The starting design is a 122-residue nanobody (VHH) modelled against an ABM domain-containing protein from Actinomycetota. It lies along a helical stretch of the target, which it meets with all three CDRs and part of its framework. No binding measurements enter this account; every structure and effect is a prediction.

Target sequence: MMATQVVRHFSSAVDPSDVDRVRRLFLEDVRPAFAGLPGCLGIELLINVTSNAGGLVDGMAMSRWESREAMDDALASRGVQEALVRITQFLRQEPVTRTFEVTA

Starting nanobody sequence: QVQLQESGGGLVQPGGSLTLSCAASGYSLSIVAMGWFRQAPGKENEGVAAIFVRDGSATYADSVKGRFTISRDNAKDTVYLRMNSLKPEDTAIYYCASFSFDKKEPEPKIYWGQGTQVTVSS

Here is the predicted structure of the unmutated complex.
Amino acid sequence: MMATQVVRHFSSAVDPSDVDRVRRLFLEDVRPAFAGLPGCLGIELLINVTSNAGGLVDGMAMSRWESREAMDDALASRGVQEALVRITQFLRQEPVTRTFEVTA
Amino acid sequence: QVQLQESGGGLVQPGGSLTLSCAASGYSLSIVAMGWFRQAPGKENEGVAAIFVRDGSATYADSVKGRFTISRDNAKDTVYLRMNSLKPEDTAIYYCASFSFDKKEPEPKIYWGQGTQVTVSS
């Protein structure tokens, strides 16, 4: 019955001058697009505090899901897709996405 | 798989205009948005403009707002970037991008064109 939970990482980097705008976009568009979707256990914006990469701020949107199927359905939703397009306009690196099963 | 064909780049004087176009082909037809990114020599790729398929709304980088206009034809899958009041700072390779979501592969995907050079110089 219980499906395996998954965690999705969406990682990239932004110009330091854009950090506040990206944070606001996350709070106003990204989090609301995810928060009401079935099986979404949360989404957080993380910033790398140990990075010394050349002039960019590394960051990640991390989301947790009750199942792989819930995540896949959410990623197909129009609201999530549009939010992701908006955030991508600030990215200085091609985003890297990874999905993990929660096994412990 | 989405394929993108850009055209319209070239050399133009400061203050001039160019229009870039990008035709998308391929499957599954789940294109959510199309847009333009640019990369100047020695710099990171940056977003310029994007247009959403569903409602035609557009977003722009602050540096191009008021000078560039993105549009999409009603037949879908072709977008245009009209660039007015061009500055030397706009010199870059411009890449078309599409944000596509496949029903069979719900992971969102970004597809890139090969790029077209825009050079603004007197």

Residues are numbered sequentially along each chain, not by an antibody scheme. Nanobody A33 (CDR1), F52 (CDR2) and F99 (CDR3) gather around target V85, while V32 and F101 rest against target Q81. Further along CDR3, P106, E107 and P108 reach target D72, R8 and T97, and L84, respectively. In the framework, E46 and D62 form salt bridges with target R92 and R21. Each mutant below alters the nanobody and is compared with the parent, the best design up to that point.

R54L, in CDR2, comes out behind in the prediction. The arginine lies against target R78, an apparently unfavorable meeting of like charges, yet with leucine the model cannot place the nanobody reliably. A long polar side chain may suit this charged patch, which also includes target E82, better than a hydrophobic one. R54 stays.

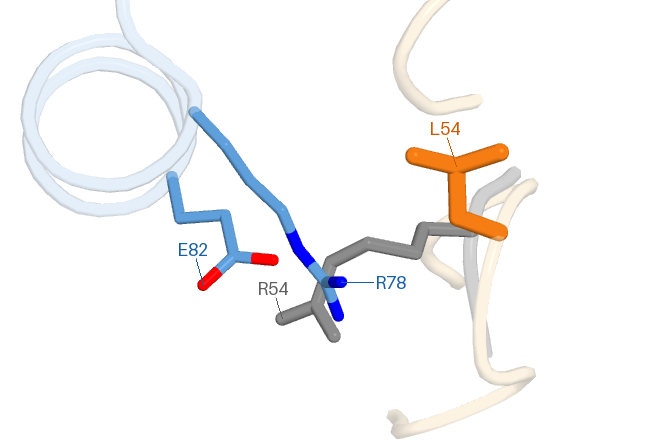
R54L near target R78 and E82, with the old side chain in gray, the new one in orange and target residues in blue. Here and below, any dashes link polar atoms that lie close in one sampled model; only those that persist from model to model count as bonds in the text.

P108L, in CDR3, is superior by the score. Proline and leucine both touch target L84, so the contacts alone do not explain the gain. Leucine may fit this hydrophobic neighbor more snugly, or removing the proline ring may let the loop settle differently. This mutant becomes the parent.

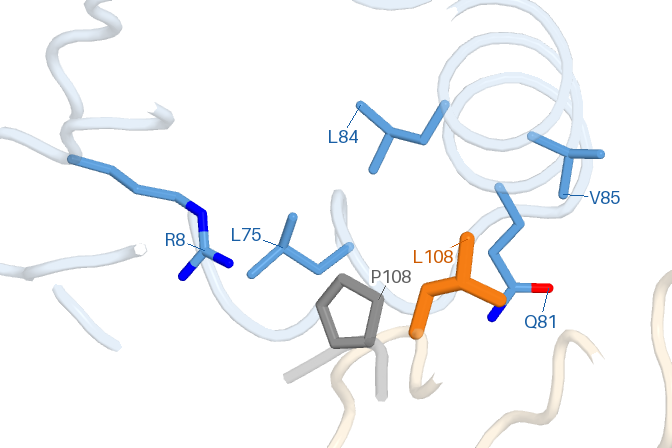
P108L among target L75, Q81, L84 and V85.

F52Y, in CDR2, is predicted to weaken binding. Phenylalanine spans target E82, V85 and R86, whereas tyrosine keeps E82 and V85 but lets go of R86. A salt bridge that the parent makes between nanobody R54 and target E82 also disappears. The added hydroxyl seems to disturb both the seating of the ring and its neighbor in the loop, and F52 is retained.

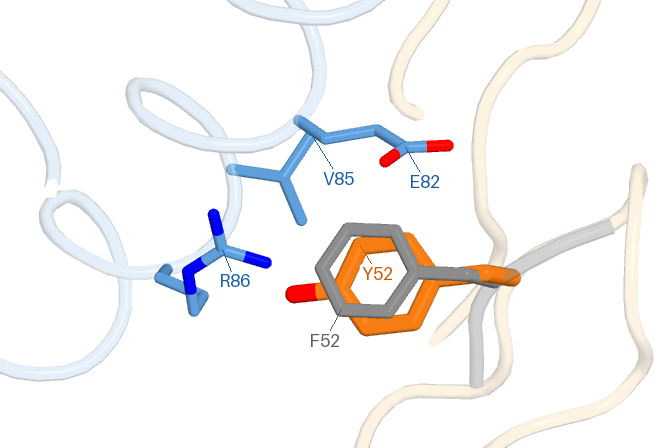
F52Y beside target E82, V85 and R86.

The CDR3 mutant F99T is less likely to bind, by the model. Phenylalanine covers target V85 and T88, but the much shorter threonine reaches only V85. Elsewhere, nanobody V32 gains contact with target E82 and V85, nanobody T59 hydrogen-bonds to target Q89, and nanobody E44 leaves target L56. The new contacts apparently cannot replace a ring lying across the helix, so the mutation is dropped.

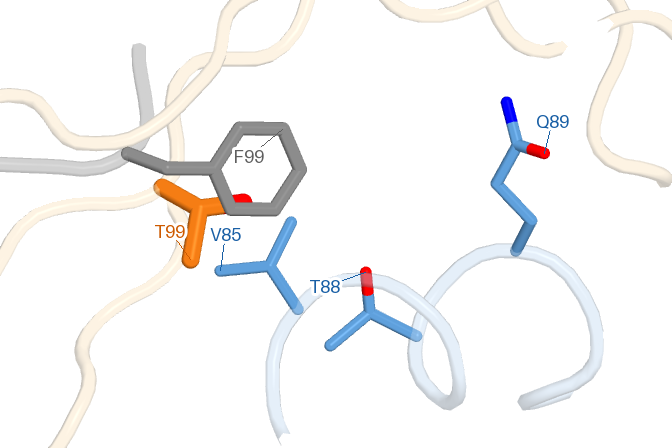
F99T with target V85, T88 and Q89.

A33V, in CDR1, is far inferior by the score. Alanine sits against target V85; valine touches Q81 as well, but the nanobody shifts on the target. Its F37 and A50 pick up target T88 and V85, while F52 loses target R86, R54 loses target R78, and E44 moves from target L56 toward the like-charged D18. There is probably too little room for a branched side chain here, so that the extra bulk displaces the binder. Alanine is kept.

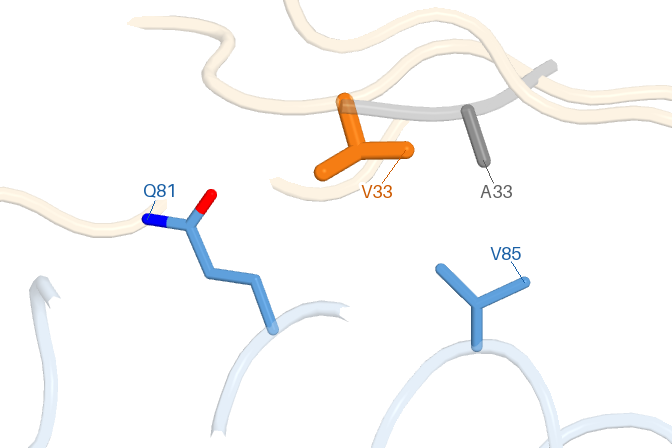
A33V facing target Q81 and V85.

V32S, also in CDR1, comes out behind the parent in the prediction. Valine rests on target Q81, which the smaller, polar serine only grazes. The pose again moves: nanobody A33 separates from target V85 and F52 from target R86, although new contacts appear, including a salt bridge from nanobody D55 to target R78. The nonpolar bulk of valine may help hold CDR1 in register with the helix, and it remains in place.

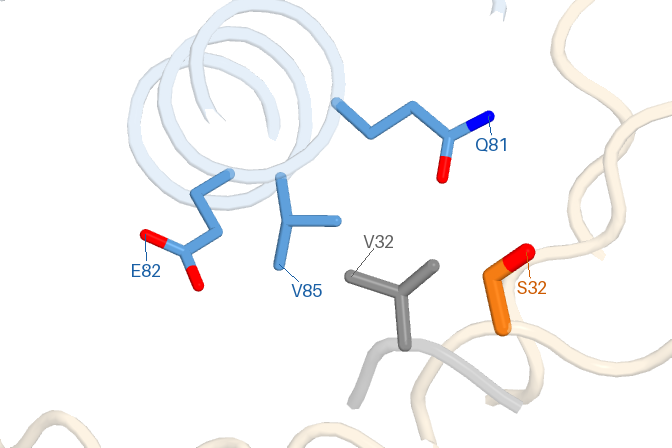
V32S near target Q81, E82 and V85.

With F52V, in CDR2, predicted binding weakens sharply. The ring that covers target E82, V85 and R86 gives way to a short branched group, and no dependable binding arrangement emerges. Together with the tyrosine mutant, this suggests that the site needs a broad, wholly nonpolar face, and that hydrophobicity alone is not enough. The parent is unchanged.

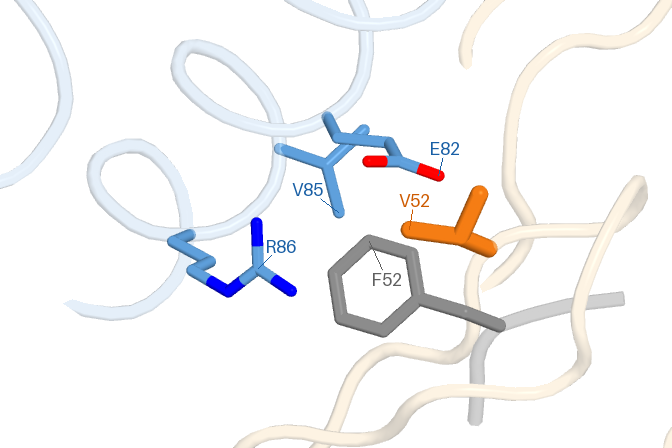
F52V alongside target E82, V85 and R86.

L108M, in CDR3, is level with the parent by the score. Methionine keeps the contact with target L84 and extends to V85 and T88. Meanwhile, nanobody F101 loses a contact that the parent has with target A76, and nanobody E44 loses target L56. The gains and losses may cancel, and either of these sizeable hydrophobic side chains appears acceptable. Leucine is carried forward.

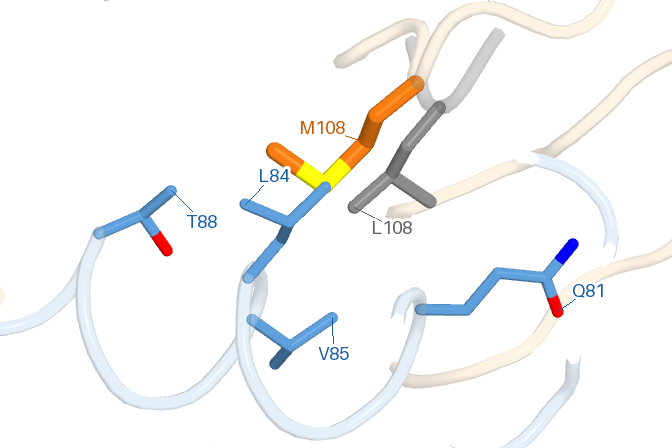
L108M next to target Q81, L84, V85 and T88.

The CDR3 mutation E107L makes the nanobody less likely to bind, by the model. Glutamate hydrogen-bonds to T97 on a target strand; the leucine side chain cannot, and merely brushes target R8. Nanobody F37 and G47 gain contacts with target Q89, the latter through a backbone hydrogen bond, without making up the difference. This polar part of the target seems to call for a polar partner, and E107 stays.

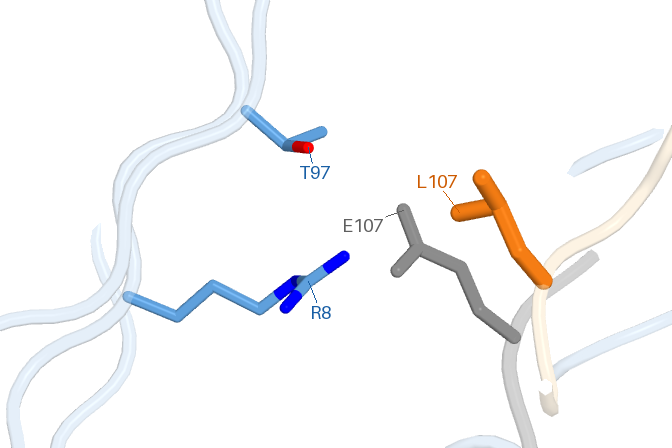
E107L by target R8 and T97.

I110Y, later in CDR3, is inferior by the score. Isoleucine makes only glancing contact with target T88, while tyrosine lies against both T88 and P95. However, the hydrogen bond from nanobody E107 to target T97 is lost. The larger ring may push the loop out of position, which would explain why more contact at one residue does not help the whole. The mutation is not kept.

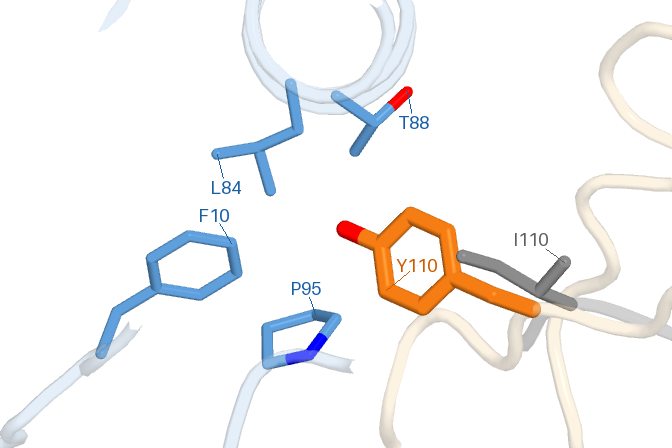
I110Y amid target F10, L84, T88 and P95.

K103P, in CDR3, leaves predicted binding essentially unchanged. Neither lysine nor proline maintains contact with the target. The only differences are distant ones, with nanobody D62 settling against target R21 and nanobody E44 parting from target L56. The loop appears to tolerate a rigid residue here without profiting from it, so the parent keeps its lysine.

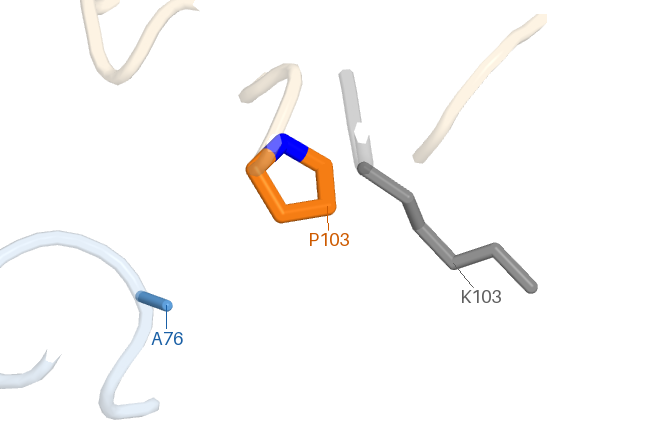
K103P in the vicinity of target A76.

P106V, in CDR3, comes out ahead in the prediction. Proline touches only target D72, and valine preserves that contact while adding target L75. Its branched nonpolar side chain suits a leucine neighbor and plausibly extends the hydrophobic contact between this loop and the target helices. A freer backbone could also contribute. The new parent carries both P108L and P106V.

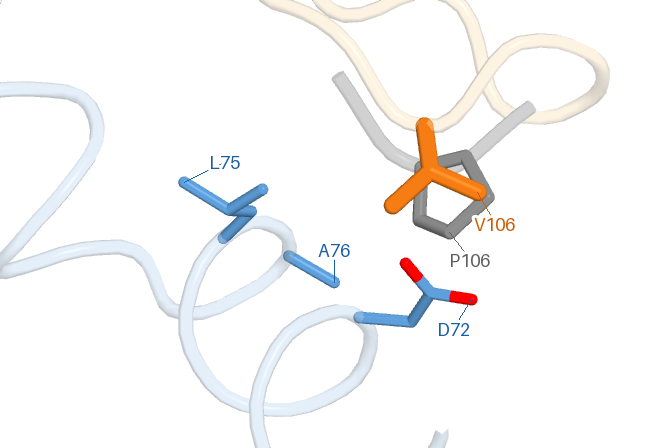
P106V against target D72, L75 and A76.

F99Y, in CDR3, is predicted to strengthen binding. Tyrosine covers target V85 and T88 as phenylalanine does, and adds a hydrogen bond to target Q89. Nanobody A49 also bonds to Q89 through its backbone, A50 closes against the same residue, and E46 regains its salt bridge with target R92. The likely advantage is that the ring, which threonine lacked, is preserved while its hydroxyl finds a partner. F99Y joins the parent.

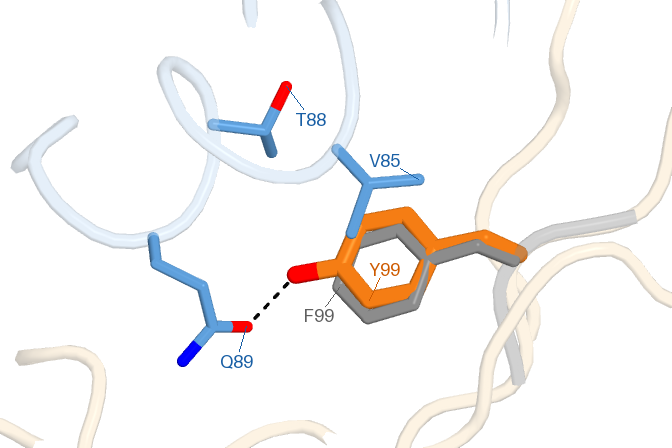
F99Y with target V85, T88 and Q89.

F101Y, in CDR3, comes out about even in the prediction. Both rings lie across target L75, A76 and Q81, and the mutant adds a backbone hydrogen bond from nanobody V106 to target R8. Unlike the hydroxyl at position 99, this one makes no evident bond with the target, which may be why it brings no clear benefit. Phenylalanine is retained.

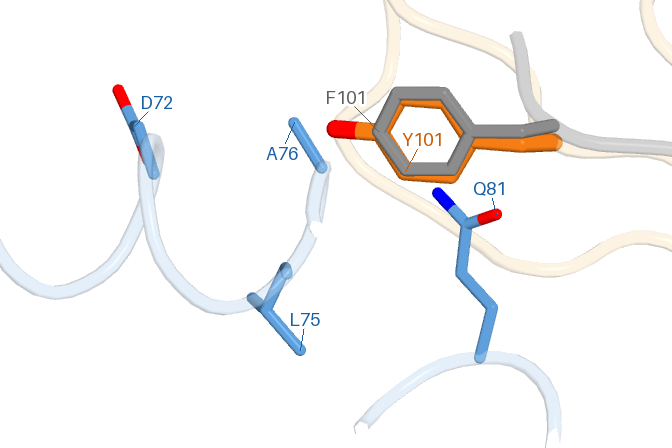
F101Y over target D72, L75, A76 and Q81.

The CDR1 mutant L29D is about as likely to bind as the parent, by the model. Neither leucine nor aspartate has a lasting contact with the target. Even a switch from a hydrophobic to a charged residue seems to matter little this far from the interface, and the parent stands.

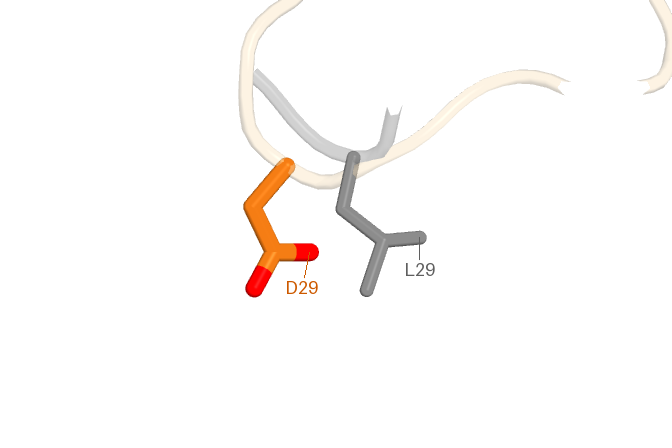
L29D, with no target residue close enough to be shown.

L108R, in CDR3, falls far behind in the prediction. In the current parent, leucine nestles against target L84 and V85; with arginine, the model no longer settles on a pose. Placing a charge against this hydrophobic patch is probably costly, and nearby target R8 may add repulsion. Methionine was tolerated here, which points to charge more than length as the problem. L108 stays.

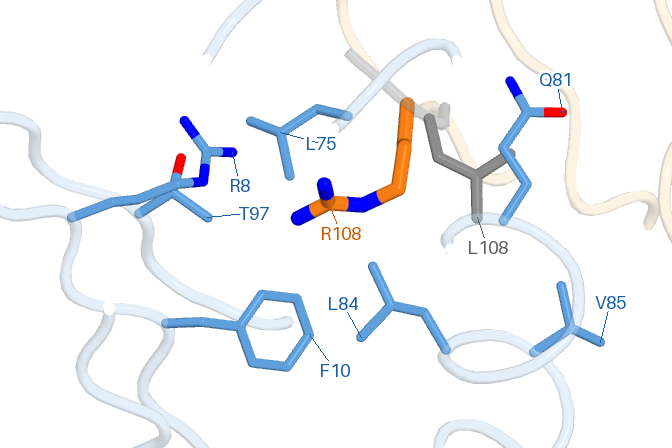
L108R surrounded by target R8, F10, L75, L84 and V85.

F101H, in CDR3, is predicted to weaken binding greatly. Histidine forms a hydrogen bond to target Q81 but gives up phenylalanine's packing across L75, A76 and Q81. Nanobody L108 gains contact with target Q81, while V32 loses target E82 and E107 loses its bond to target T97. Since tyrosine was tolerated, the site appears to need a large, mostly nonpolar ring, for which a hydrogen bond is a poor exchange. The mutation is discarded.

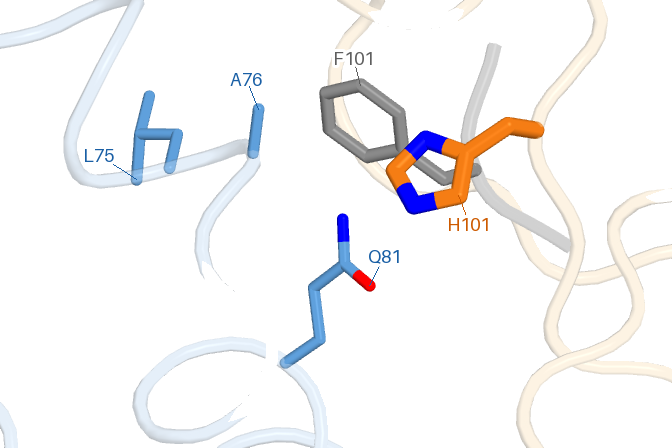
F101H opposite target L75, A76 and Q81.

The best design overall combines P108L, P106V and F99Y, all in CDR3. It is far superior to the starting design by the score, and its interface is modelled with confidence.

Final nanobody sequence: QVQLQESGGGLVQPGGSLTLSCAASGYSLSIVAMGWFRQAPGKENEGVAAIFVRDGSATYADSVKGRFTISRDNAKDTVYLRMNSLKPEDTAIYYCASYSFDKKEVELKIYWGQGTQVTVSS

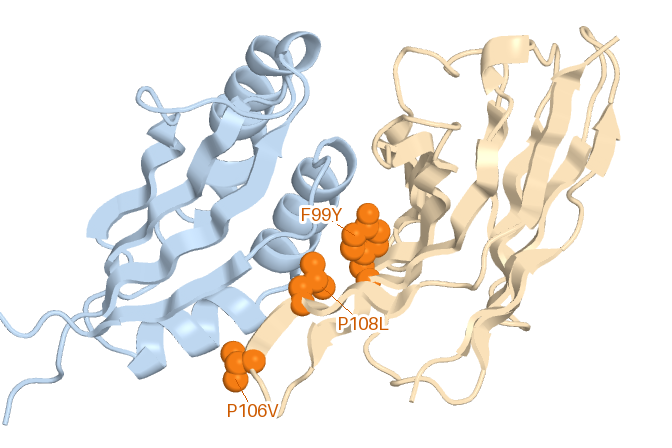
The whole final complex, with the target in pale blue, the nanobody in pale orange and the side chains that differ from the start as orange spheres.

For this target, the predictions favor a binder that covers the helical surface formed by L75, Q81, L84, V85 and T88 with well-fitted nonpolar side chains. Aromatic rings at nanobody positions 52, 99 and 101 appear to carry much of the interface. Position 52 prefers phenylalanine, position 99 prefers a tyrosine that can bond to target Q89, and position 101 accepts either. Around them, the model favors valine at 106 against target L75, leucine or methionine at 108 against target L84, valine at 32 and a small alanine at 33.

At the polar margins, the predictions favor keeping nanobody R54 near target E82 and nanobody E107 bonded to target T97. The framework salt bridges to target R21 and R92 are present in the final design but were not tested by mutation, and nanobody positions 29 and 103 seem to offer little. The changes to avoid, by the model, are shrinking any of the rings, adding bulk at 33 or 110, putting serine at 32 or a positive charge at 108, and replacing R54 or E107 with leucine. Added contacts appear to be worthwhile only when the rest of the interface stays seated.